Client: The target is HypC, a hydrogenase maturation factor. What site does my nanobody face?

Target sequence: MCLAIPGRITSVSGDDPIMRLGRVDFGGIVKEINLAYVPEARVGDYVLAHVGFALTVIDEAEALRVFGHLEEIARIGAAEAAQ

Starting nanobody: EVQLVESGGGLVQPGGSLRLSCAASGFTFSSSTSIHWVRRAPGKGEELVARILFRGGYTYYADSVKGRFTISADISKNTAYLQMNSLRVEDTAVYYCARVEPDPSSPNPGAAVLHWGQGTLVTVSS

In silico complex, binder last:
Amino acid sequence: MCLAIPGRITSVSGDDPIMRLGRVDFGGIVKEINLAYVPEARVGDYVLAHVGFALTVIDEAEALRVFGHLEEIARIGAAEAAQ
Amino acid sequence: EVQLVESGGGLVQPGGSLRLSCAASGFTFSSSTSIHWVRRAPGKGEELVARILFRGGYTYYADSVKGRFTISADISKNTAYLQMNSLRVEDTAVYYCARVEPDPSSPNPGAAVLHWGQGTLVTVSS
Repeated sequence: MCLAIPGRITSVSGDDPIMRLGRVDFGGIVKEINLAYVPEARVGDYVLAHVGFALTVIDEAEALRVFGHLEEIARIGAAEAAQ
Repeated sequence: EVQLVESGGGLVQPGGSLRLSCAASGFTFSSSTSIHWVRRAPGKGEELVARILFRGGYTYYADSVKGRFTISADISKNTAYLQMNSLRVEDTAVYYCARVEPDPSSPNPGAAVLHWGQGTLVTVSS
């Protein structure tokens, strides 16, 4: 199933009230994301992205919970590989 | 031909209500469609009022209209709506609906189509 990965908006460009682009940091990987679905989004906000579009703005607590789960998954995988 | 036709505007007193419609033709609403209501008041720039993304039913409202306006859609009628309650003089504007969704003719992630309606005038005055 599609896993929605949160990212933090680091910059926004474009003059159109709807067709805006943002650079979004997904835990160290920055990609250009279409922000047209989330015209309310600002630099510093967290968004959930799918296929190059941000789908919704999420609060920081929700974003940190998802990042925490991803870090735990990575830590479990590293521990298993060391055995 | 893709068209979005707004209707339901008019003259109303402060405290009144109006329901705007945005009837789409030339395409069918899908889960990837988003509909935006944008207003432009005399002498001012454009303000996003509300947005609905059909996938997931995600909605957004500007702080200036929260609690008073409700965006909705009837996919079977290919029509989106903006219910406007407790109208104020500062809500006077031309209201436009706009369609945004992924461009099916492009392989690039994030490529989109944008289509605007012609607008409907809402005047709130004593």

Consultant: The site spans target loops carrying Ile18, Met19 and Ala36 to Glu40, and strands carrying Asn34, His50, Phe53, Leu55 and Thr56. Numbering runs sequentially along each chain, with no antibody scheme. All structures and binding effects here come from computation, not measurement. Each mutant is built on and compared with the incumbent, the best design so far.

Client: What does Val100Trp in CDR3 do?

Consultant: The modelled interface deteriorates sharply. Val100 only grazes target Ile18, Met19, Ala36 and Tyr37, and with tryptophan the nanobody cannot be placed reliably. The space is probably too small for an indole ring.

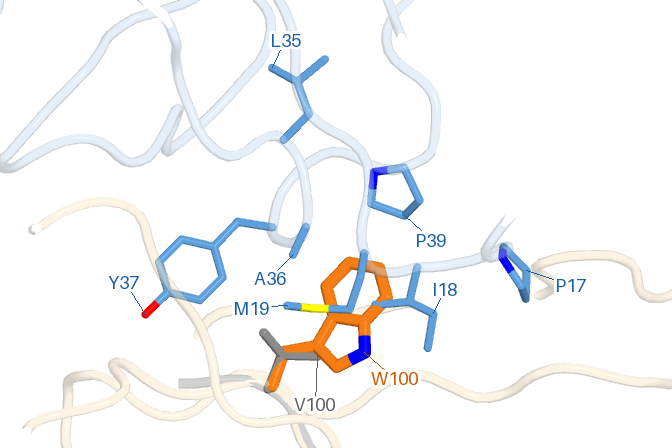
Val100Trp overlaid on the incumbent's pose, with the old side chain gray, the new one orange, and target residues including Ile18, Met19 and Tyr37 blue. Dashes in these pictures mark polar contacts in a single prediction; the text counts only contacts that most of the models share.

Client: And Ser32Asn + Leu53Val, in CDR1 and CDR2?

Consultant: The pair is predicted to be helpful, and this mutant becomes the incumbent. Position 32 keeps its backbone hydrogen bond to target Tyr37, and position 53 still rests against target Tyr37 and Leu55. Binder His36, Tyr58 and Val100 gain packing with target Tyr37, Leu55 and Ala36 respectively, while binder Gly110 loses a backbone hydrogen bond to target Val51. The surfaces may settle together better, but neither replacement can take sole credit.

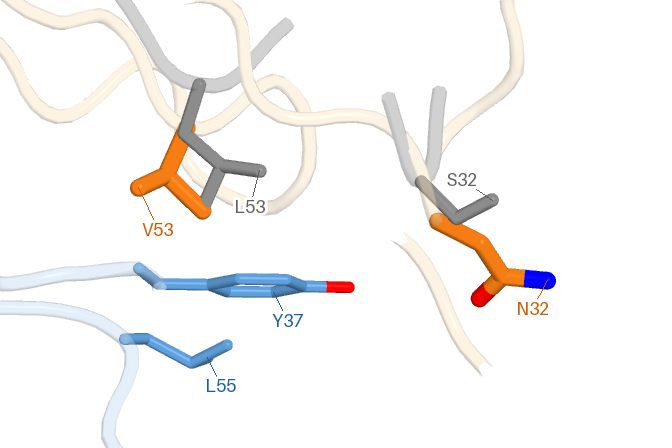
Ser32Asn + Leu53Val beside target Tyr37 and Leu55.

Client: How about Tyr58Thr in CDR2?

Consultant: It is predicted to be harmful. Tyr58 lies against target Leu55 and Thr56, and the mutant has no dependable binding arrangement. Threonine may be too short to cover that strand.

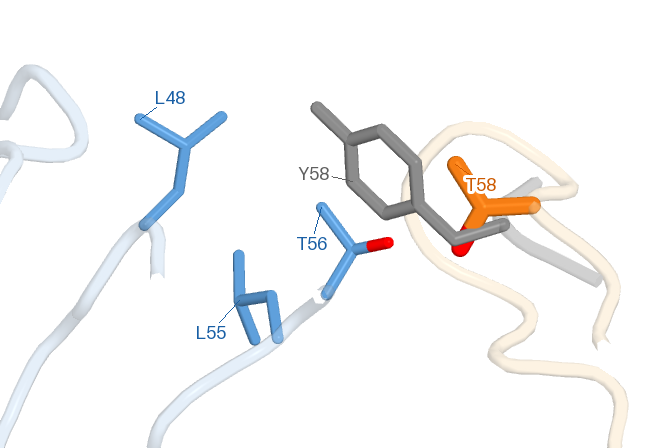
Tyr58Thr overlaid on the incumbent's pose, near target Leu48, Leu55 and Thr56.

Client: What about Tyr58Pro + Ala112Val?

Consultant: The modelled interface deteriorates greatly, leaving the docking uncertain. Proline removes the aromatic ring and constrains the CDR2 backbone, while valine may crowd the spot where CDR3's Ala112 meets target Met19 and Phe53. Either could be responsible.

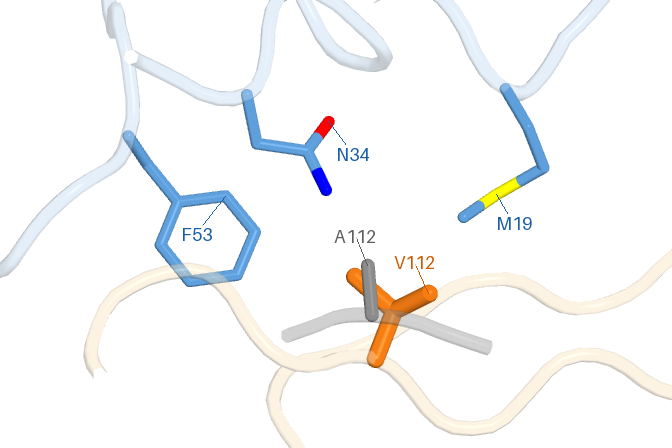
Ala112Val with target Met19, Asn34 and Phe53.

Client: And Thr33Ile + Leu114Tyr, in CDR1 and CDR3?

Consultant: Together they are predicted to be very harmful. Thr33 has no steady target contact, whereas Leu114 nestles against target Ile18 and Met19. No reliable complex emerges. Tyrosine may fit that patch poorly, or isoleucine may disturb CDR1.

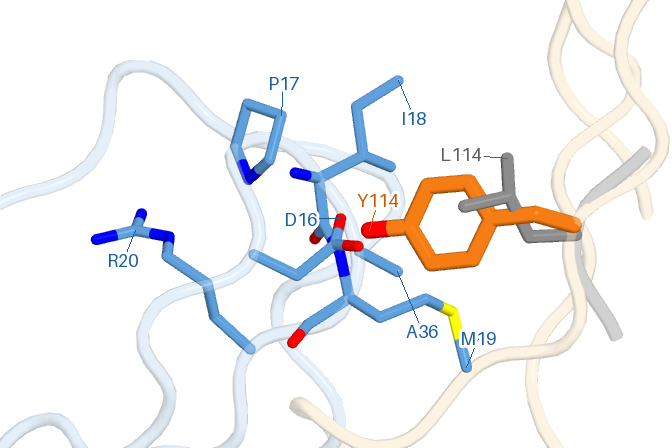
Leu114Tyr overlaid on the incumbent's pose, by the target loop around Ile18 and Met19.

Client: What happens with Val100Glu?

Consultant: The modelled interface deteriorates severely. Val100 sits against target Ala36 and Tyr37 in the incumbent, and the mutant's placement is uncertain. Burying a charge in these largely nonpolar surroundings is probably costly.

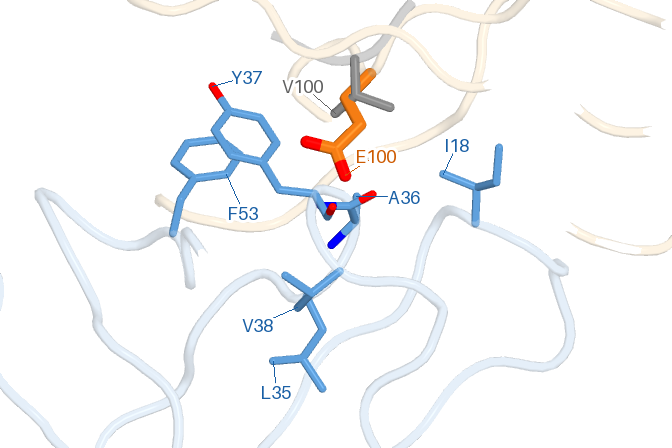
Val100Glu overlaid on the incumbent's pose, near target Ile18, Ala36 and Tyr37.

Client: How does Asn32Tyr fare?

Consultant: This replacement is predicted to be harmful. Asn32 makes a backbone hydrogen bond to target Tyr37, and the mutant cannot be positioned with confidence. Tyrosine could in principle keep such a bond, so the contacts leave the cause unexplained.

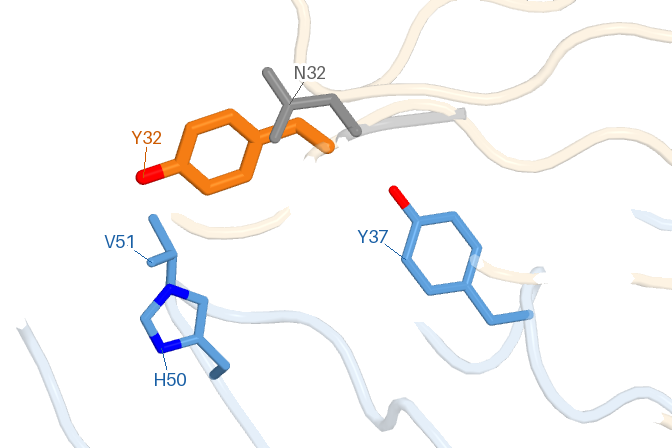
Asn32Tyr with target Tyr37, His50 and Val51.

Client: And Arg51Trp + Tyr58Gln, both in CDR2?

Consultant: The modelled interface deteriorates a great deal, with no trustworthy arrangement. Arg51 forms a salt bridge with target Glu40 and a hydrogen bond to the target's Tyr37 backbone. Tryptophan cannot supply that charge, and glutamine lacks Tyr58's ring, but their effects cannot be separated.

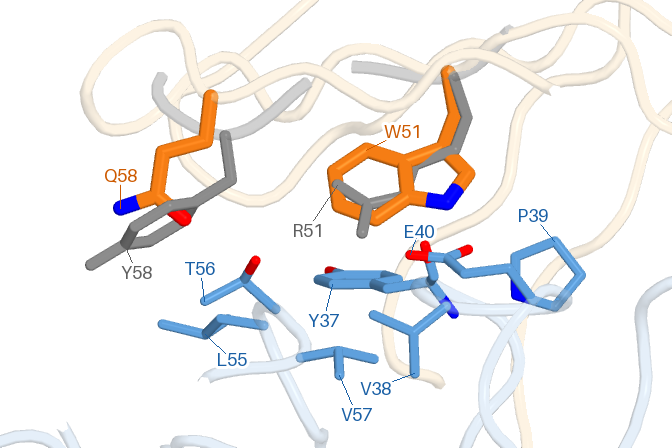
Arg51Trp + Tyr58Gln overlaid on the incumbent's pose, near target Tyr37, Glu40, Leu55 and Thr56.

Client: What does Ala111Gly in CDR3 do?

Consultant: It is predicted to be harmful. Either residue merely brushes target Phe53. Elsewhere, binder Val38 gains contact with target Ile18, while binder Tyr58 loses target Leu55. Glycine may loosen the loop, though the local contacts offer no explanation.

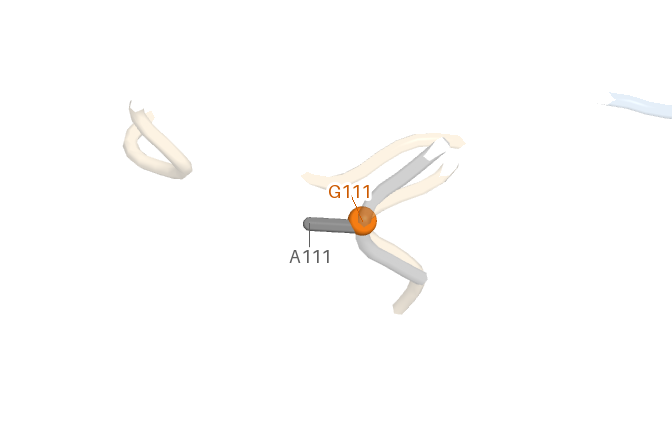
Ala111Gly, with no target residue near enough to draw.

Client: And Leu114Ala?

Consultant: The modelled interface deteriorates sharply, and no convincing placement remains. Alanine probably cannot reach across target Ile18 and Met19 as leucine does, which suggests that this hydrophobic contact matters.

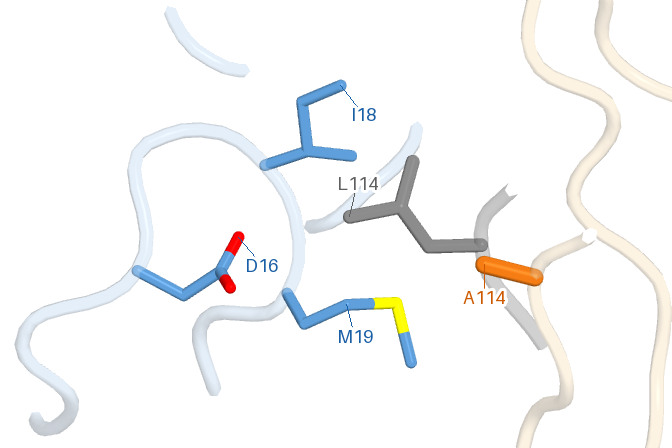
Leu114Ala beside target Asp16, Ile18 and Met19.

Client: How about Val100Phe + Leu114Tyr?

Consultant: That combination is predicted to be very harmful. Aromatic rings replace the aliphatic side chains facing target Ala36 and Tyr37, and Ile18 and Met19, and the docking becomes unreliable. Crowding is plausible, though it cannot be pinned on either replacement.

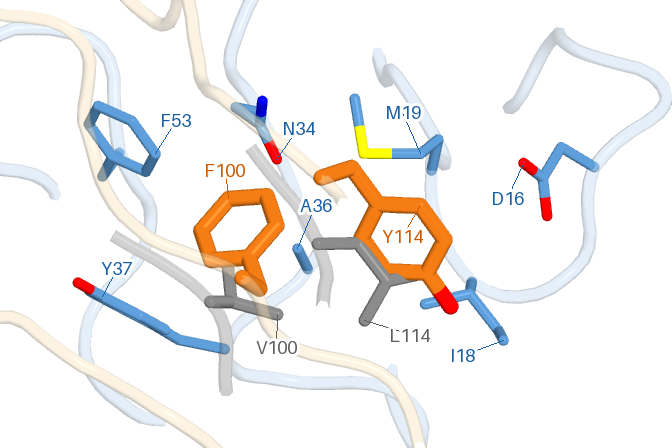
Val100Phe + Leu114Tyr among target Ile18, Met19, Ala36 and Tyr37.

Client: What happens with Arg55Leu in CDR2?

Consultant: The modelled interface improves greatly, making this mutant the incumbent. Both arginine and leucine lie against the target's His50 and Leu55. With the partners unchanged, the likely gain is chemical: leucine covers the patch without partly burying a charge or restraining a long, flexible side chain.

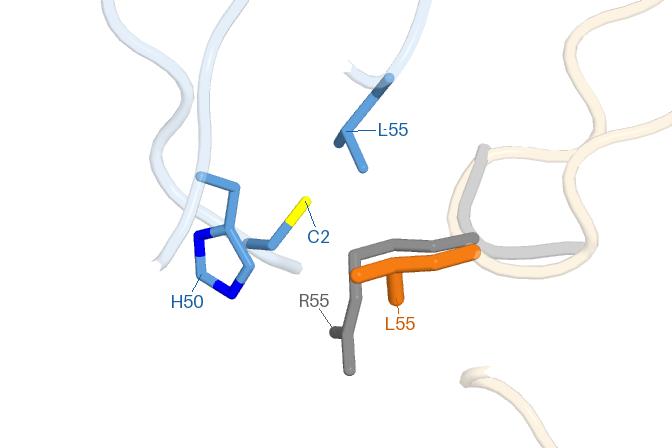
Binder Arg55Leu with target Cys2, His50 and Leu55.

Client: And Asn32Asp + Arg51Trp?

Consultant: This pair is predicted to be severely harmful, and its binding geometry is unresolved. It removes the arginine that pairs with target Glu40 and adds a negative charge near target Tyr37. Losing the salt bridge is a reasonable suspect, but Arg51Trp is not isolated here.

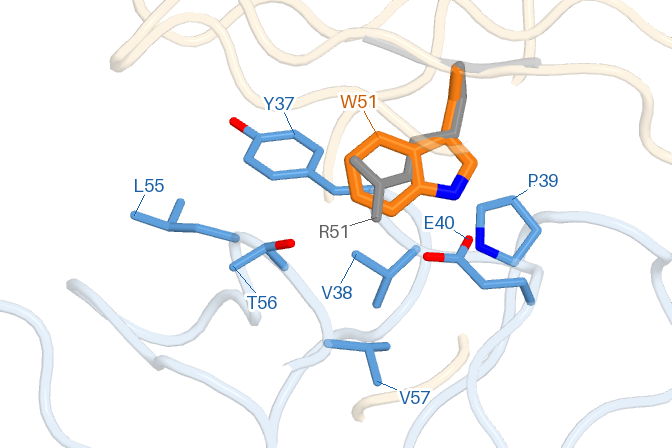
Arg51Trp overlaid on the incumbent's pose, near target Tyr37, Pro39 and Glu40.

Client: How does Asn32Trp fare?

Consultant: It is predicted to be harmless but no real gain, so the incumbent stays. Tryptophan keeps the backbone hydrogen bond to target Tyr37 and adds packing against target His50 and Val51. However, binder His36, Val53 and Leu55 lose contact with target Ile18, Leu55 and His50 respectively, perhaps cancelling the benefit. Size alone therefore cannot explain tyrosine's result.

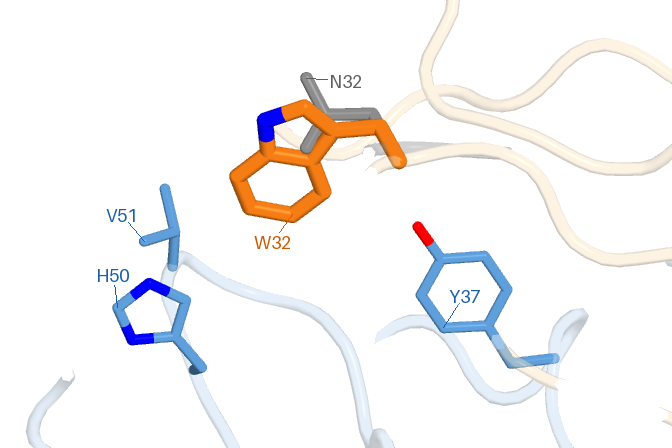
Asn32Trp with target Tyr37, His50 and Val51.

Client: What about Ser34Leu in CDR1?

Consultant: The modelled interface deteriorates drastically. The small serine sits directly against target Tyr37, and with leucine there is no dependable fit. There is probably too little room.

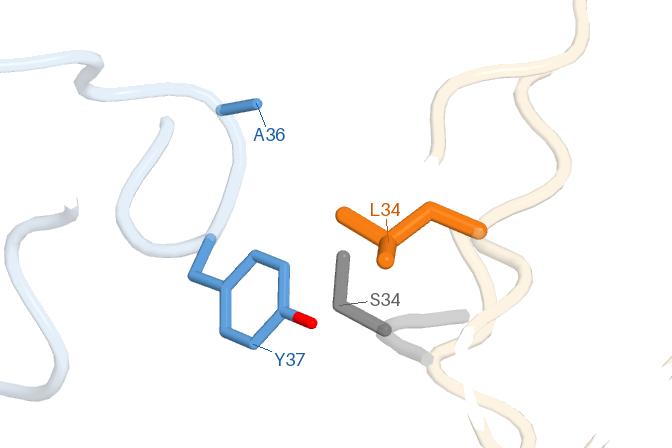
Ser34Leu beside target Ala36 and Tyr37.

Client: And Gly110Ile in CDR3?

Consultant: This one is predicted to be helpful and joins the incumbent. The backbone hydrogen bond to target Asn34 persists, while the new side chain reaches target Glu32 and Gly52. Isoleucine seems to cover surface that glycine leaves open.

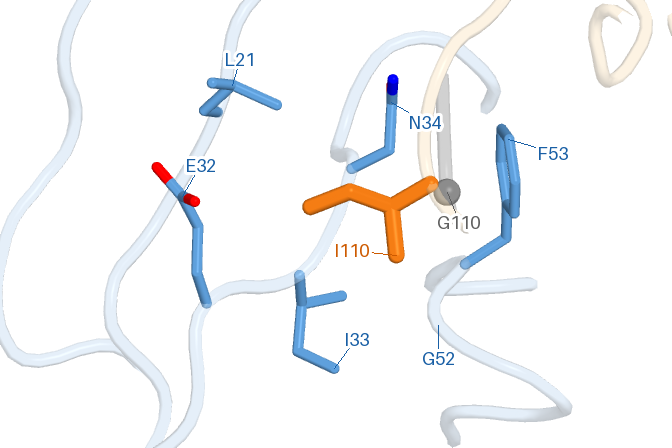
Gly110Ile among target Glu32, Asn34, Gly52 and Phe53.

Client: What does Tyr58Leu do?

Consultant: The modelled interface deteriorates. Leucine still meets target Leu55 and Thr56, but binder Val53 loses target Leu55, and binder Leu55 loses target His50. Tyrosine may help hold its CDR2 neighbours in place.

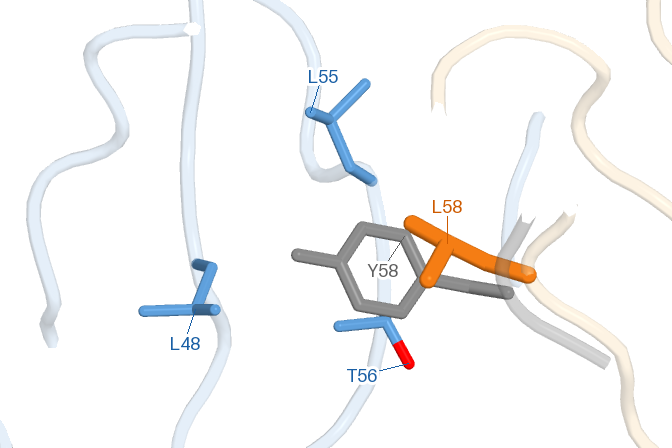
Tyr58Leu with target Leu48, Leu55 and Thr56.

Client: How about Tyr58Phe + Pro109Leu?

Consultant: The pair is predicted to be harmful. Phenylalanine retains contact with target Leu55 and Thr56. In CDR3, Pro109 only skims target Phe53, whereas leucine leans on target Val51. Binder Pro102 gains target Tyr37, but binder Ile110 loses target Gly52. The cost could lie in the missing hydroxyl or in losing proline's rigidity.

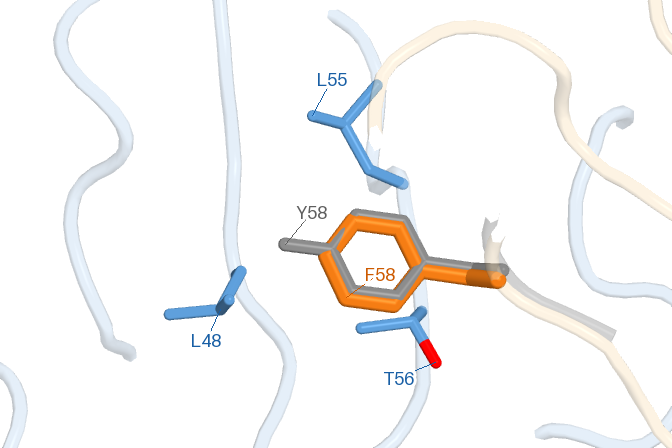
Tyr58Phe with target Leu48, Leu55 and Thr56.

Client: Which design ranks highest overall?

Consultant: The one carrying Ser32Asn + Leu53Val + Arg55Leu + Gly110Ile. Its modelled interface improves greatly over the start, and its arrangement is predicted with confidence.

Final nanobody: EVQLVESGGGLVQPGGSLRLSCAASGFTFSSNTSIHWVRRAPGKGEELVARIVFLGGYTYYADSVKGRFTISADISKNTAYLQMNSLRVEDTAVYYCARVEPDPSSPNPIAAVLHWGQGTLVTVSS

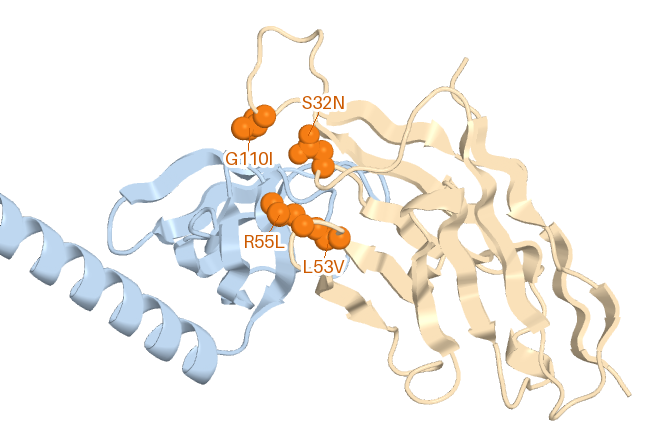
The whole final complex, with the target pale blue, the binder pale orange, and side chains that differ from the start as orange spheres.

Client: So what does this target want from a binder?

Consultant: The predictions favor a close fit around target Tyr37, made by binder Asn32, Ser34, His36, Arg51, Val53 and Val100. Position 34 does best small and position 100 compact and nonpolar, while Arg51 also offers a positive partner to target Glu40. Position 32 is less predictable, tolerating tryptophan but not tyrosine.

Around that centre they favor hydrophobic cover: leucine at binder 55 against target Cys2, His50 and Leu55, tyrosine at 58 over target Leu55 and Thr56, isoleucine at 110 by target Glu32 and Gly52, and leucine at 114 on target Ile18 and Met19.

They argue against bulk at binder 34 or 100, negative charge at 100, shortening 58 or 114, and glycine at 111. Replacing Arg51, enlarging Ala112 or putting tyrosine at 114 also looks risky, though that evidence comes only from paired replacements.